The target is an HMA domain-containing protein from Alphaproteobacteria, and the sequence here may be just one domain of it. The site spans strands, a helical stretch and neighbouring loops, with hydrophobic side chains set among charged and polar ones.

The target sequence: MTLHEVASLTLPIGIVCVGCLRRVLRTAEQIGAAEGDHRTLEQAGVRCGRCRAQRFDVFCFDTERSVRAFMKSEPS

The binder is a nanobody, and its starting sequence is: QVQLVESGGGLVQPGGSLRLSCAASGSISDFNILGWYRQAPGEQRESVASMLRSGGLYYADSVKGRFTISRDNAKNTVALQMNSLKPEDTAVYYCHALEWLSDEFTNYWGQGTQVTVSS

Residues are numbered sequentially along each chain, not by an antibody scheme. Every structure and binding outcome here is a computer prediction, and none has been measured. Each candidate is built on, and compared with, the best design so far, called the parent.

## Tyrosine 58 to leucine

Changing tyrosine 58 to leucine gives a candidate predicted to bind far less avidly than the parent. This CDR2 tyrosine lies against the target's Val18 and Arg55, and with leucine no reliable complex emerges. A broad ring may cover both a valine and an arginine's long side chain in a way that leucine cannot.

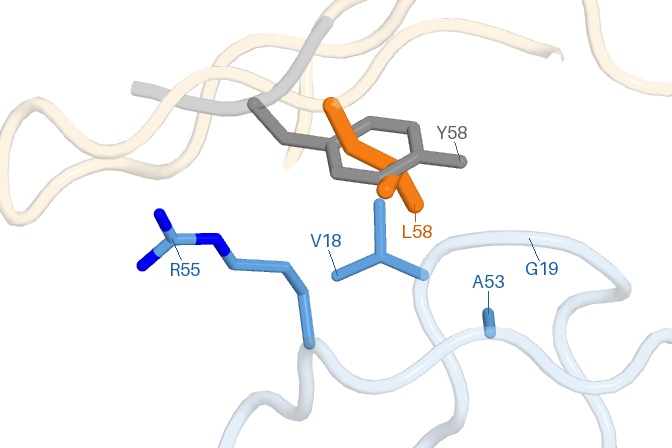
Tyrosine 58 to leucine near target Val18 and Arg55, with the old side chain gray, the new one orange and target residues blue. Only one of the repeated predictions is pictured each time, with dashes for its possible hydrogen bonds; only those that persist from model to model count as bonds in the text.

## Phenylalanine 105 to alanine

With phenylalanine 105 changed to alanine, the nanobody is expected to bind much worse. The CDR3 ring rests against the target's Val16, Arg23 and Phe70, whereas the alanine candidate has no dependable placement. A lone methyl group presumably leaves too much of this largely hydrophobic patch uncovered.

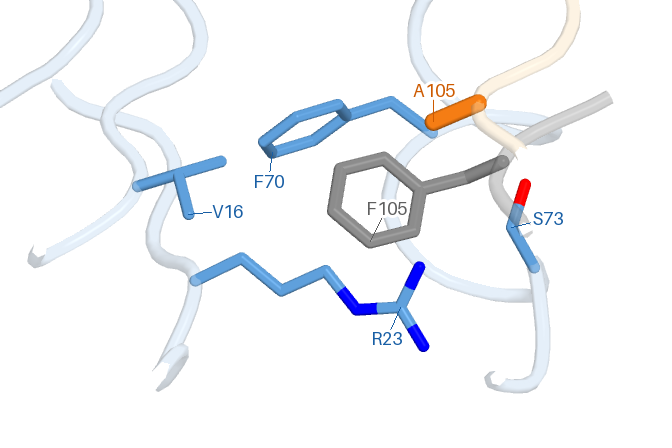
Phenylalanine 105 to alanine, with target Val16, Arg23, Phe70 and Ser73.

## Isoleucine 33 to lysine, phenylalanine 105 to tryptophan

When isoleucine 33 to lysine is paired with phenylalanine 105 to tryptophan, predicted engagement wanes sharply. In the parent, Ile33 of CDR1 touches the target's Asp57, and Phe105 meets target Val16, Arg23 and Phe70. The candidate's binding arrangement is unresolved. Tryptophan could be too bulky, or lysine could be awkward to bury, but the two effects cannot be separated.

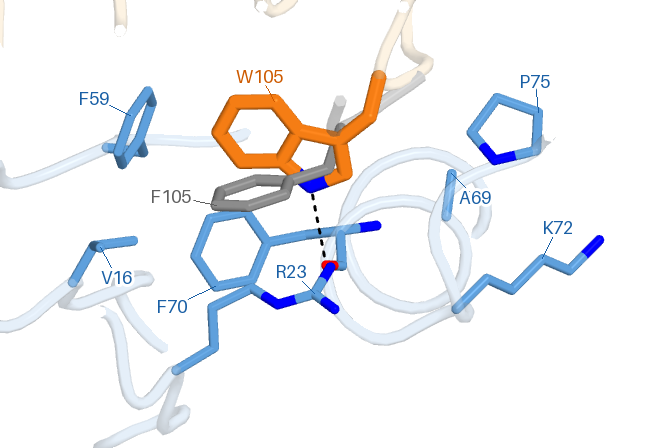
Phenylalanine 105 to tryptophan, with target residues including Val16, Arg23, Phe59 and Phe70.

## Phenylalanine 105 to aspartate

For phenylalanine 105 to aspartate, the computed outcome is strongly negative for binding. No trustworthy complex forms with aspartate in place of the ring. The target's Arg23 might look like a salt-bridge partner, but its neighbours are Val16 and Phe70, and burying a carboxylate beside them probably costs more than that pairing could repay.

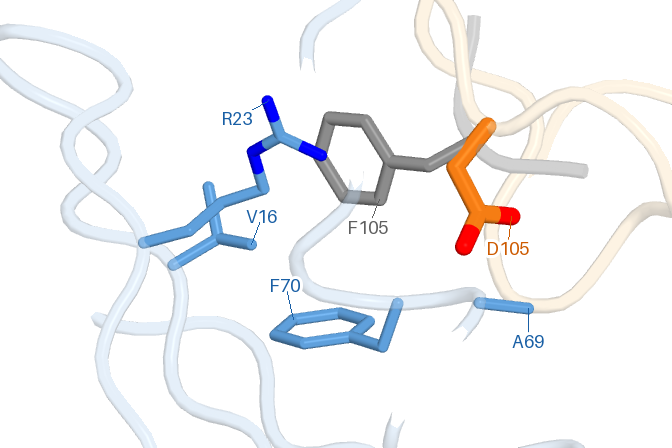
Phenylalanine 105 to aspartate, overlaid on the parent's pose, with target Val16, Arg23, Ala69 and Phe70.

## Threonine 106 to lysine

The threonine 106 to lysine candidate is predicted to bind less avidly than the parent. This CDR3 threonine has no consistent contact with the target, yet the lysine version cannot be placed with confidence. The contacts offer no explanation, though an effect on the loop's shape is possible.

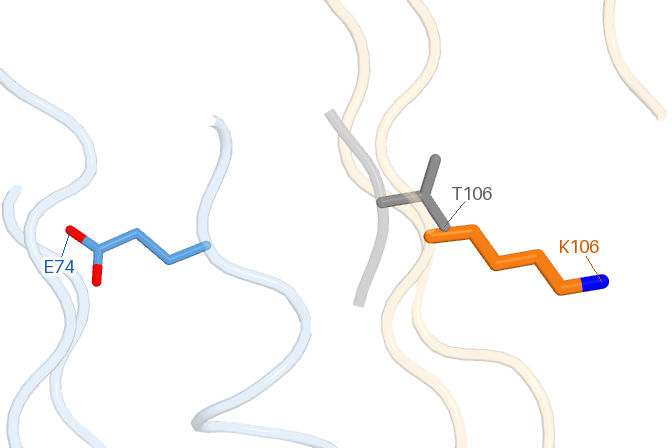
Threonine 106 to lysine, with target Glu74.

## Phenylalanine 105 to leucine

Changing phenylalanine 105 to leucine yields a candidate that is expected to bind better. Leucine gives up the contact with the target's Val16 but keeps Arg23 and Phe70, and its backbone now forms a hydrogen bond to target Ser73.

Set beside alanine and aspartate, this suggests that the position needs hydrophobic bulk but not an aromatic ring. The more compact leucine may let the loop settle close enough for the backbone bond. This candidate becomes the parent.

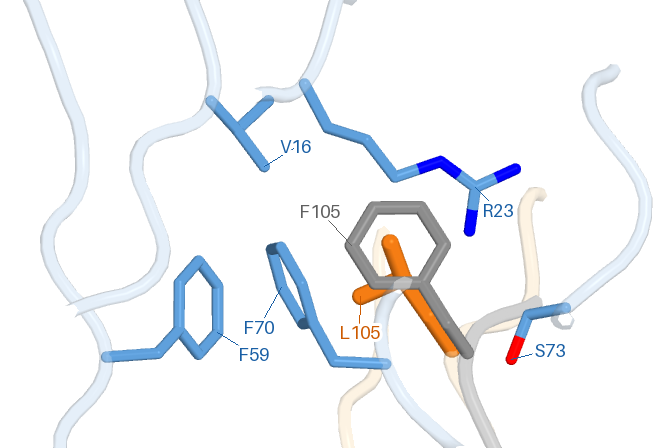
Phenylalanine 105 to leucine, with target Val16, Arg23, Phe70 and Ser73.

## Aspartate 103 to asparagine

With aspartate 103 to asparagine, predicted engagement persists essentially unchanged. In this parent, the CDR3 aspartate forms a salt bridge with the target's Arg65, hydrogen-bonds to Ser66 and sits against Ser66 and Ala69. Asparagine keeps all but the salt bridge, and elsewhere the binder's Ser54 loses a hydrogen bond to target Asp57. Shape and hydrogen bonding seem to matter more here than charge. The parent keeps its aspartate.

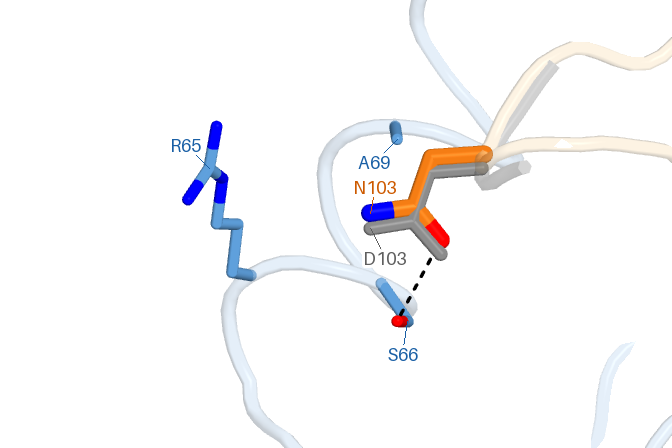
Aspartate 103 to asparagine, with target Arg65, Ser66 and Ala69.

## Glycine 56 to arginine

Glycine 56 to arginine is computed to be strongly negative for binding. The CDR2 glycine only grazes the target's Arg55, and the arginine candidate has no convincing bound position. Bringing one positive charge up to another is a plausible cause.

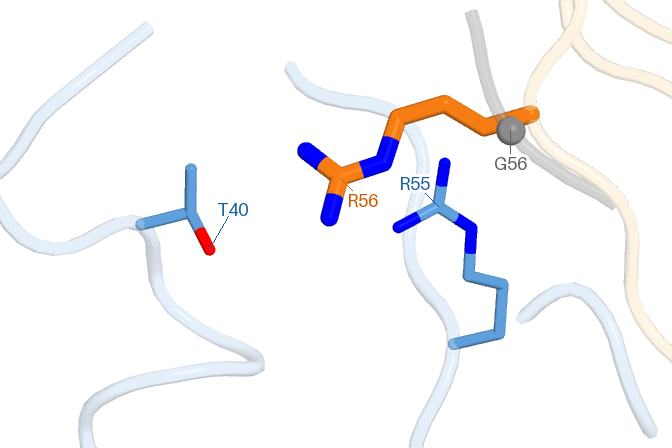
Glycine 56 to arginine, overlaid on the parent's pose, with target Thr40 and Arg55.

## Glutamate 104 to lysine

The glutamate 104 to lysine candidate is predicted to bind more avidly than the parent. Either side chain at this CDR3 position just brushes the target's Ser73, and the hydrogen bond from binder Ser54 to target Asp57 disappears, so direct contacts do not account for the gain. Longer-range electrostatics might, since Ser73 is followed by the target's acidic Glu74. Lys104 joins Leu105 in the new parent.

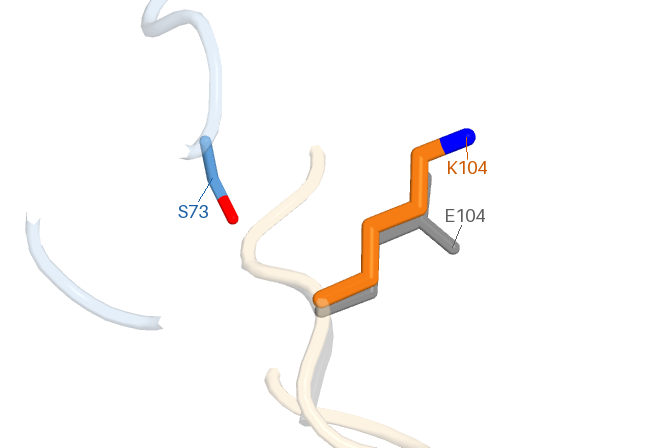
Glutamate 104 to lysine, with target Ser73.

## Glycine 56 to isoleucine

With glycine 56 changed to isoleucine, the nanobody is expected to bind about equally well. Isoleucine makes fuller contact with the target's Arg55 than glycine does, but the binder's Leu52 loses its own contact with that residue, which looks like an even trade. The position can evidently accept a side chain, making charge a likelier explanation for the arginine result. Glycine stays.

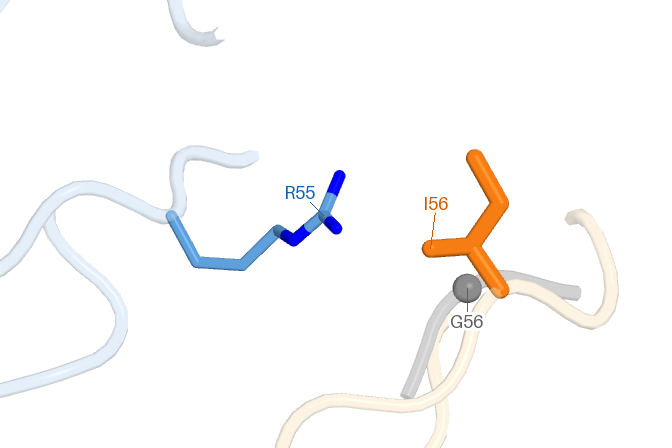
Glycine 56 to isoleucine, with target Arg55.

## Isoleucine 33 to valine, glycine 56 to tyrosine

When isoleucine 33 to valine accompanies glycine 56 to tyrosine, predicted engagement wanes. Valine keeps the contact with the target's Asp57 and adds Val18, while tyrosine leans on target Arg55, which glycine hardly reaches. These added contacts do not explain the decline, and neither replacement can be singled out. Touching more of the target does not guarantee a better fit.

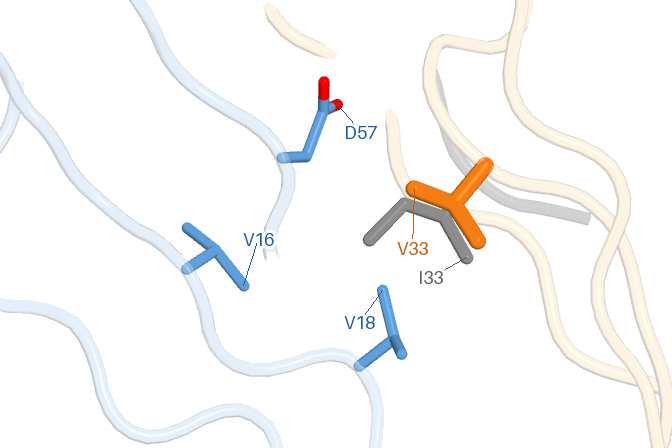
Isoleucine 33 to valine, with target Val16, Val18 and Asp57.

## Aspartate 30 to serine, aspartate 103 to glycine

The computed outcome of aspartate 30 to serine with aspartate 103 to glycine is negative for binding. Position 30, in CDR1, has no lasting target contact in either form. Gly103 loses the aspartate's hydrogen bond to the target's Ser66 and only skims Ala69 and Ser73. Elsewhere, binder Leu105 gains target Phe59, and binder Leu52 loses target Arg55. The lost grip on the helix is the natural suspect, though this pair alone cannot establish it.

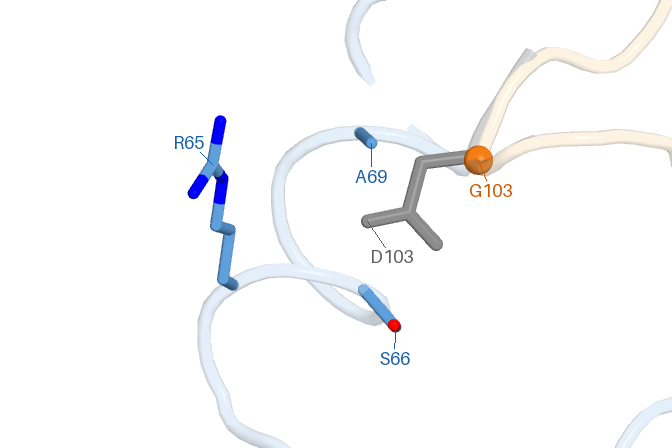
Aspartate 103 to glycine, with target Arg65, Ser66 and Ala69.

## Leucine 52 to phenylalanine

The leucine 52 to phenylalanine candidate is predicted to bind about as well as the parent. Both CDR2 side chains meet the target's Val18, Arg55 and Asp57. The binder's Ser47 shifts from target Gly19 to Val18, and its Leu105 picks up target Phe59. There appears to be room for a ring but no reward for it, so leucine remains.

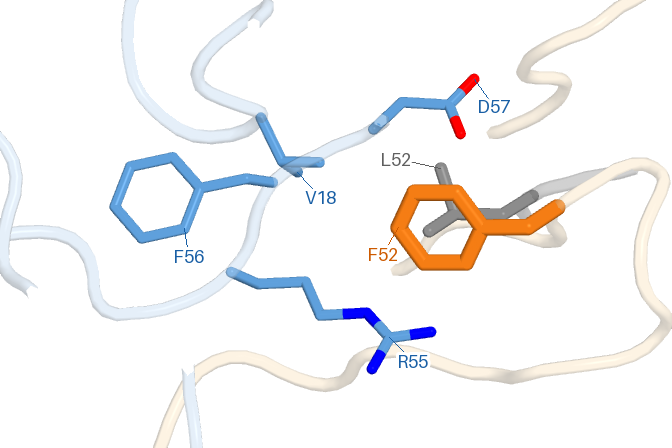
Leucine 52 to phenylalanine, with target Val18, Arg55, Phe56 and Asp57.

## Asparagine 32 to aspartate

Changing asparagine 32 to aspartate is expected to leave binding about equal. This CDR1 position stays against the target's Phe59, although the new negative charge sits close to target Asp57, and binder Leu98 loses touch with target Val16. The similar shape may be enough to preserve the fit, with solvent softening the repulsion. The replacement is not carried forward.

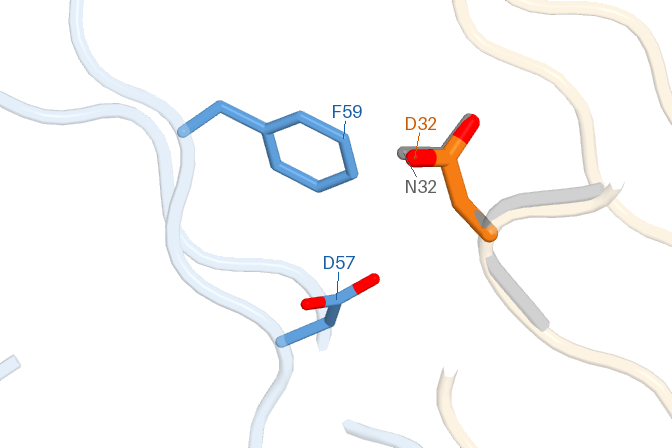
Asparagine 32 to aspartate, with target Asp57 and Phe59.

## Asparagine 32 to lysine, tyrosine 58 to aspartate

With asparagine 32 to lysine plus tyrosine 58 to aspartate, predicted engagement falls steeply. Lysine retains the target's Phe59 and adds a salt bridge with Asp57, while binder Leu105 also reaches Phe59. Asp58 still touches target Val18 and Arg55, but offers a small charged group in place of a broad ring.

The earlier leucine result makes the loss of tyrosine the likelier cause, although the lysine is not tested alone. Whatever the new salt bridge contributes, it does not rescue the pair.

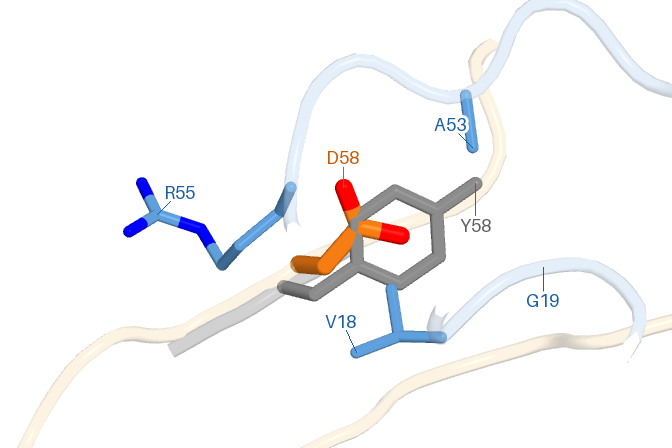
Tyrosine 58 to aspartate, with target Val18, Gly19, Ala53 and Arg55.

## Aspartate 103 to serine

Aspartate 103 to serine is computed to be negative for binding. The hydrogen bond to the target's Ser66 goes, and firm contact with Ser66 and Ala69 fades to a light touch on those residues and Ser73. Binder Leu105 gains target Phe59, but that does not compensate. Serine, like glycine, seems too short to hold the helix, whereas aspartate and asparagine both reach it.

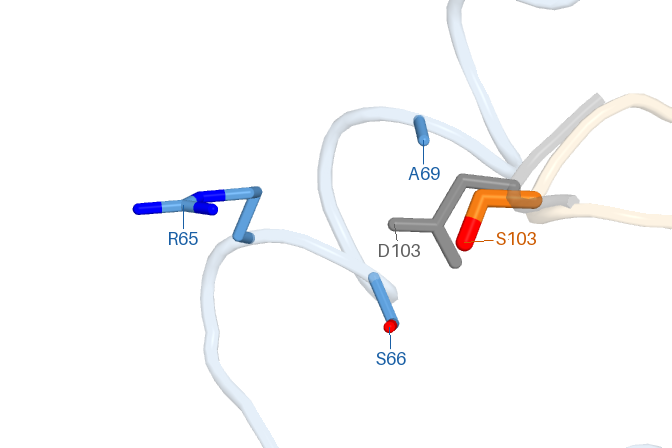
Aspartate 103 to serine, with target Arg65, Ser66 and Ala69.

## Leucine 98 to asparagine

The leucine 98 to asparagine candidate is predicted to bind less avidly than the parent. This CDR3 leucine nestles against the target's Val16, which asparagine scarcely meets. Binder Leu52 also loses target Arg55, and binder Leu105 loses target Phe70. A polar amide is a poor partner for valine, and the wider losses suggest that the leucine helps seat the rest of the interface.

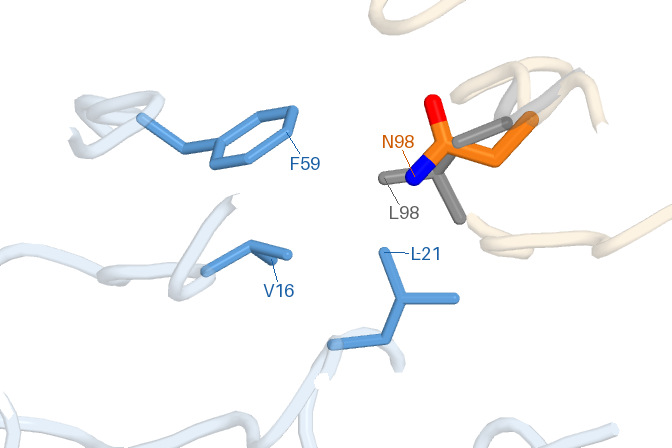
Leucine 98 to asparagine, with target Val16, Leu21 and Phe59.

## Aspartate 30 to serine, asparagine 107 to histidine

With aspartate 30 to serine and asparagine 107 to histidine together, the nanobody is expected to bind better. Position 30 again makes no stable target contact. In CDR3, Asn107 only flanks the target's Leu21, Glu74, Pro75 and Ser76, whereas histidine sits firmly against Leu21 and Ser76. Its flat ring may fill that space more fully, but neither replacement is tested alone, so the gain belongs to the pair. Both are carried forward.

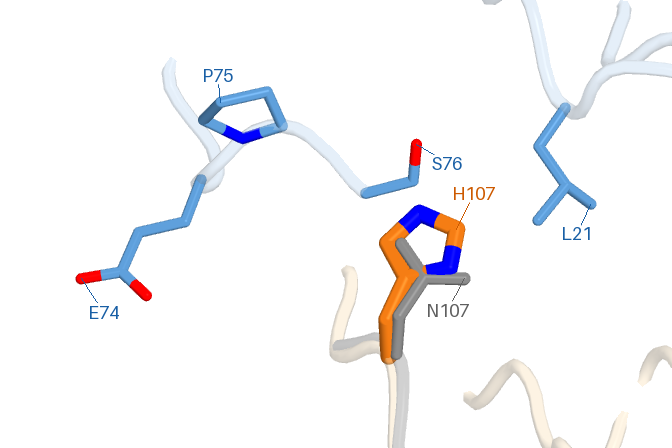
Asparagine 107 to histidine, with target Leu21, Glu74, Pro75 and Ser76.

## What this target wants

The best design overall carries aspartate 30 to serine, glutamate 104 to lysine, phenylalanine 105 to leucine and asparagine 107 to histidine. It is predicted to bind far better than the starting nanobody, although confidence in its modelled interface is only moderate.

Its sequence is: QVQLVESGGGLVQPGGSLRLSCAASGSISSFNILGWYRQAPGEQRESVASMLRSGGLYYADSVKGRFTISRDNAKNTVALQMNSLKPEDTAVYYCHALEWLSDKLTHYWGQGTQVTVSS

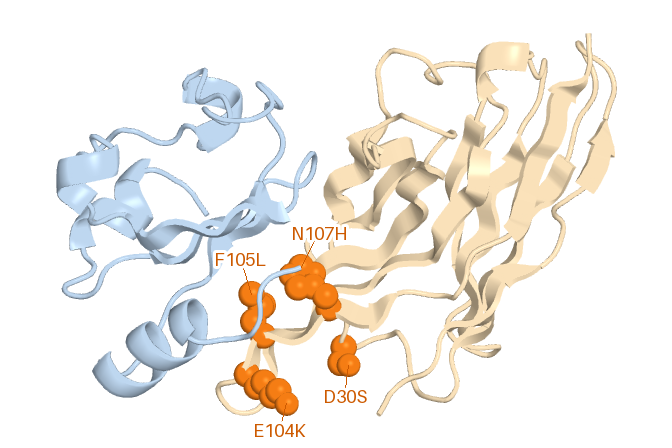
The whole final complex, with the target pale blue, the binder pale orange and side chains that differ from the start shown as orange spheres.

The predictions favor hydrophobic cover from CDR3. Binder Leu98 meets target Val16, while binder Leu105, the best side chain tried at that position, meets target Arg23, Phe59 and Phe70 and hydrogen-bonds through its backbone to Ser73. At binder position 103, they favor aspartate or asparagine, long enough to hydrogen-bond to target Ser66. Lysine is preferred to glutamate at 104, and histidine at 107 is favored in company with serine at 30.

Some prominent contacts go untested. Binder Trp100 spans target Phe59, Phe61, Ser66, Ala69 and Phe70. The binder's Tyr37, His96 and Trp109 gather around target Leu21, with Tyr37 also hydrogen-bonding to the backbone of target Val18.

In CDR2, the predictions favor keeping Tyr58 against target Val18 and Arg55, with either leucine or phenylalanine at binder position 52. They argue against tiny or acidic side chains at binder position 105, short ones at 103, a polar amide at 98, lysine at 106 and arginine at 56, beside the target's own Arg55. Across this site, well-fitted side chains appear to matter more than salt bridges.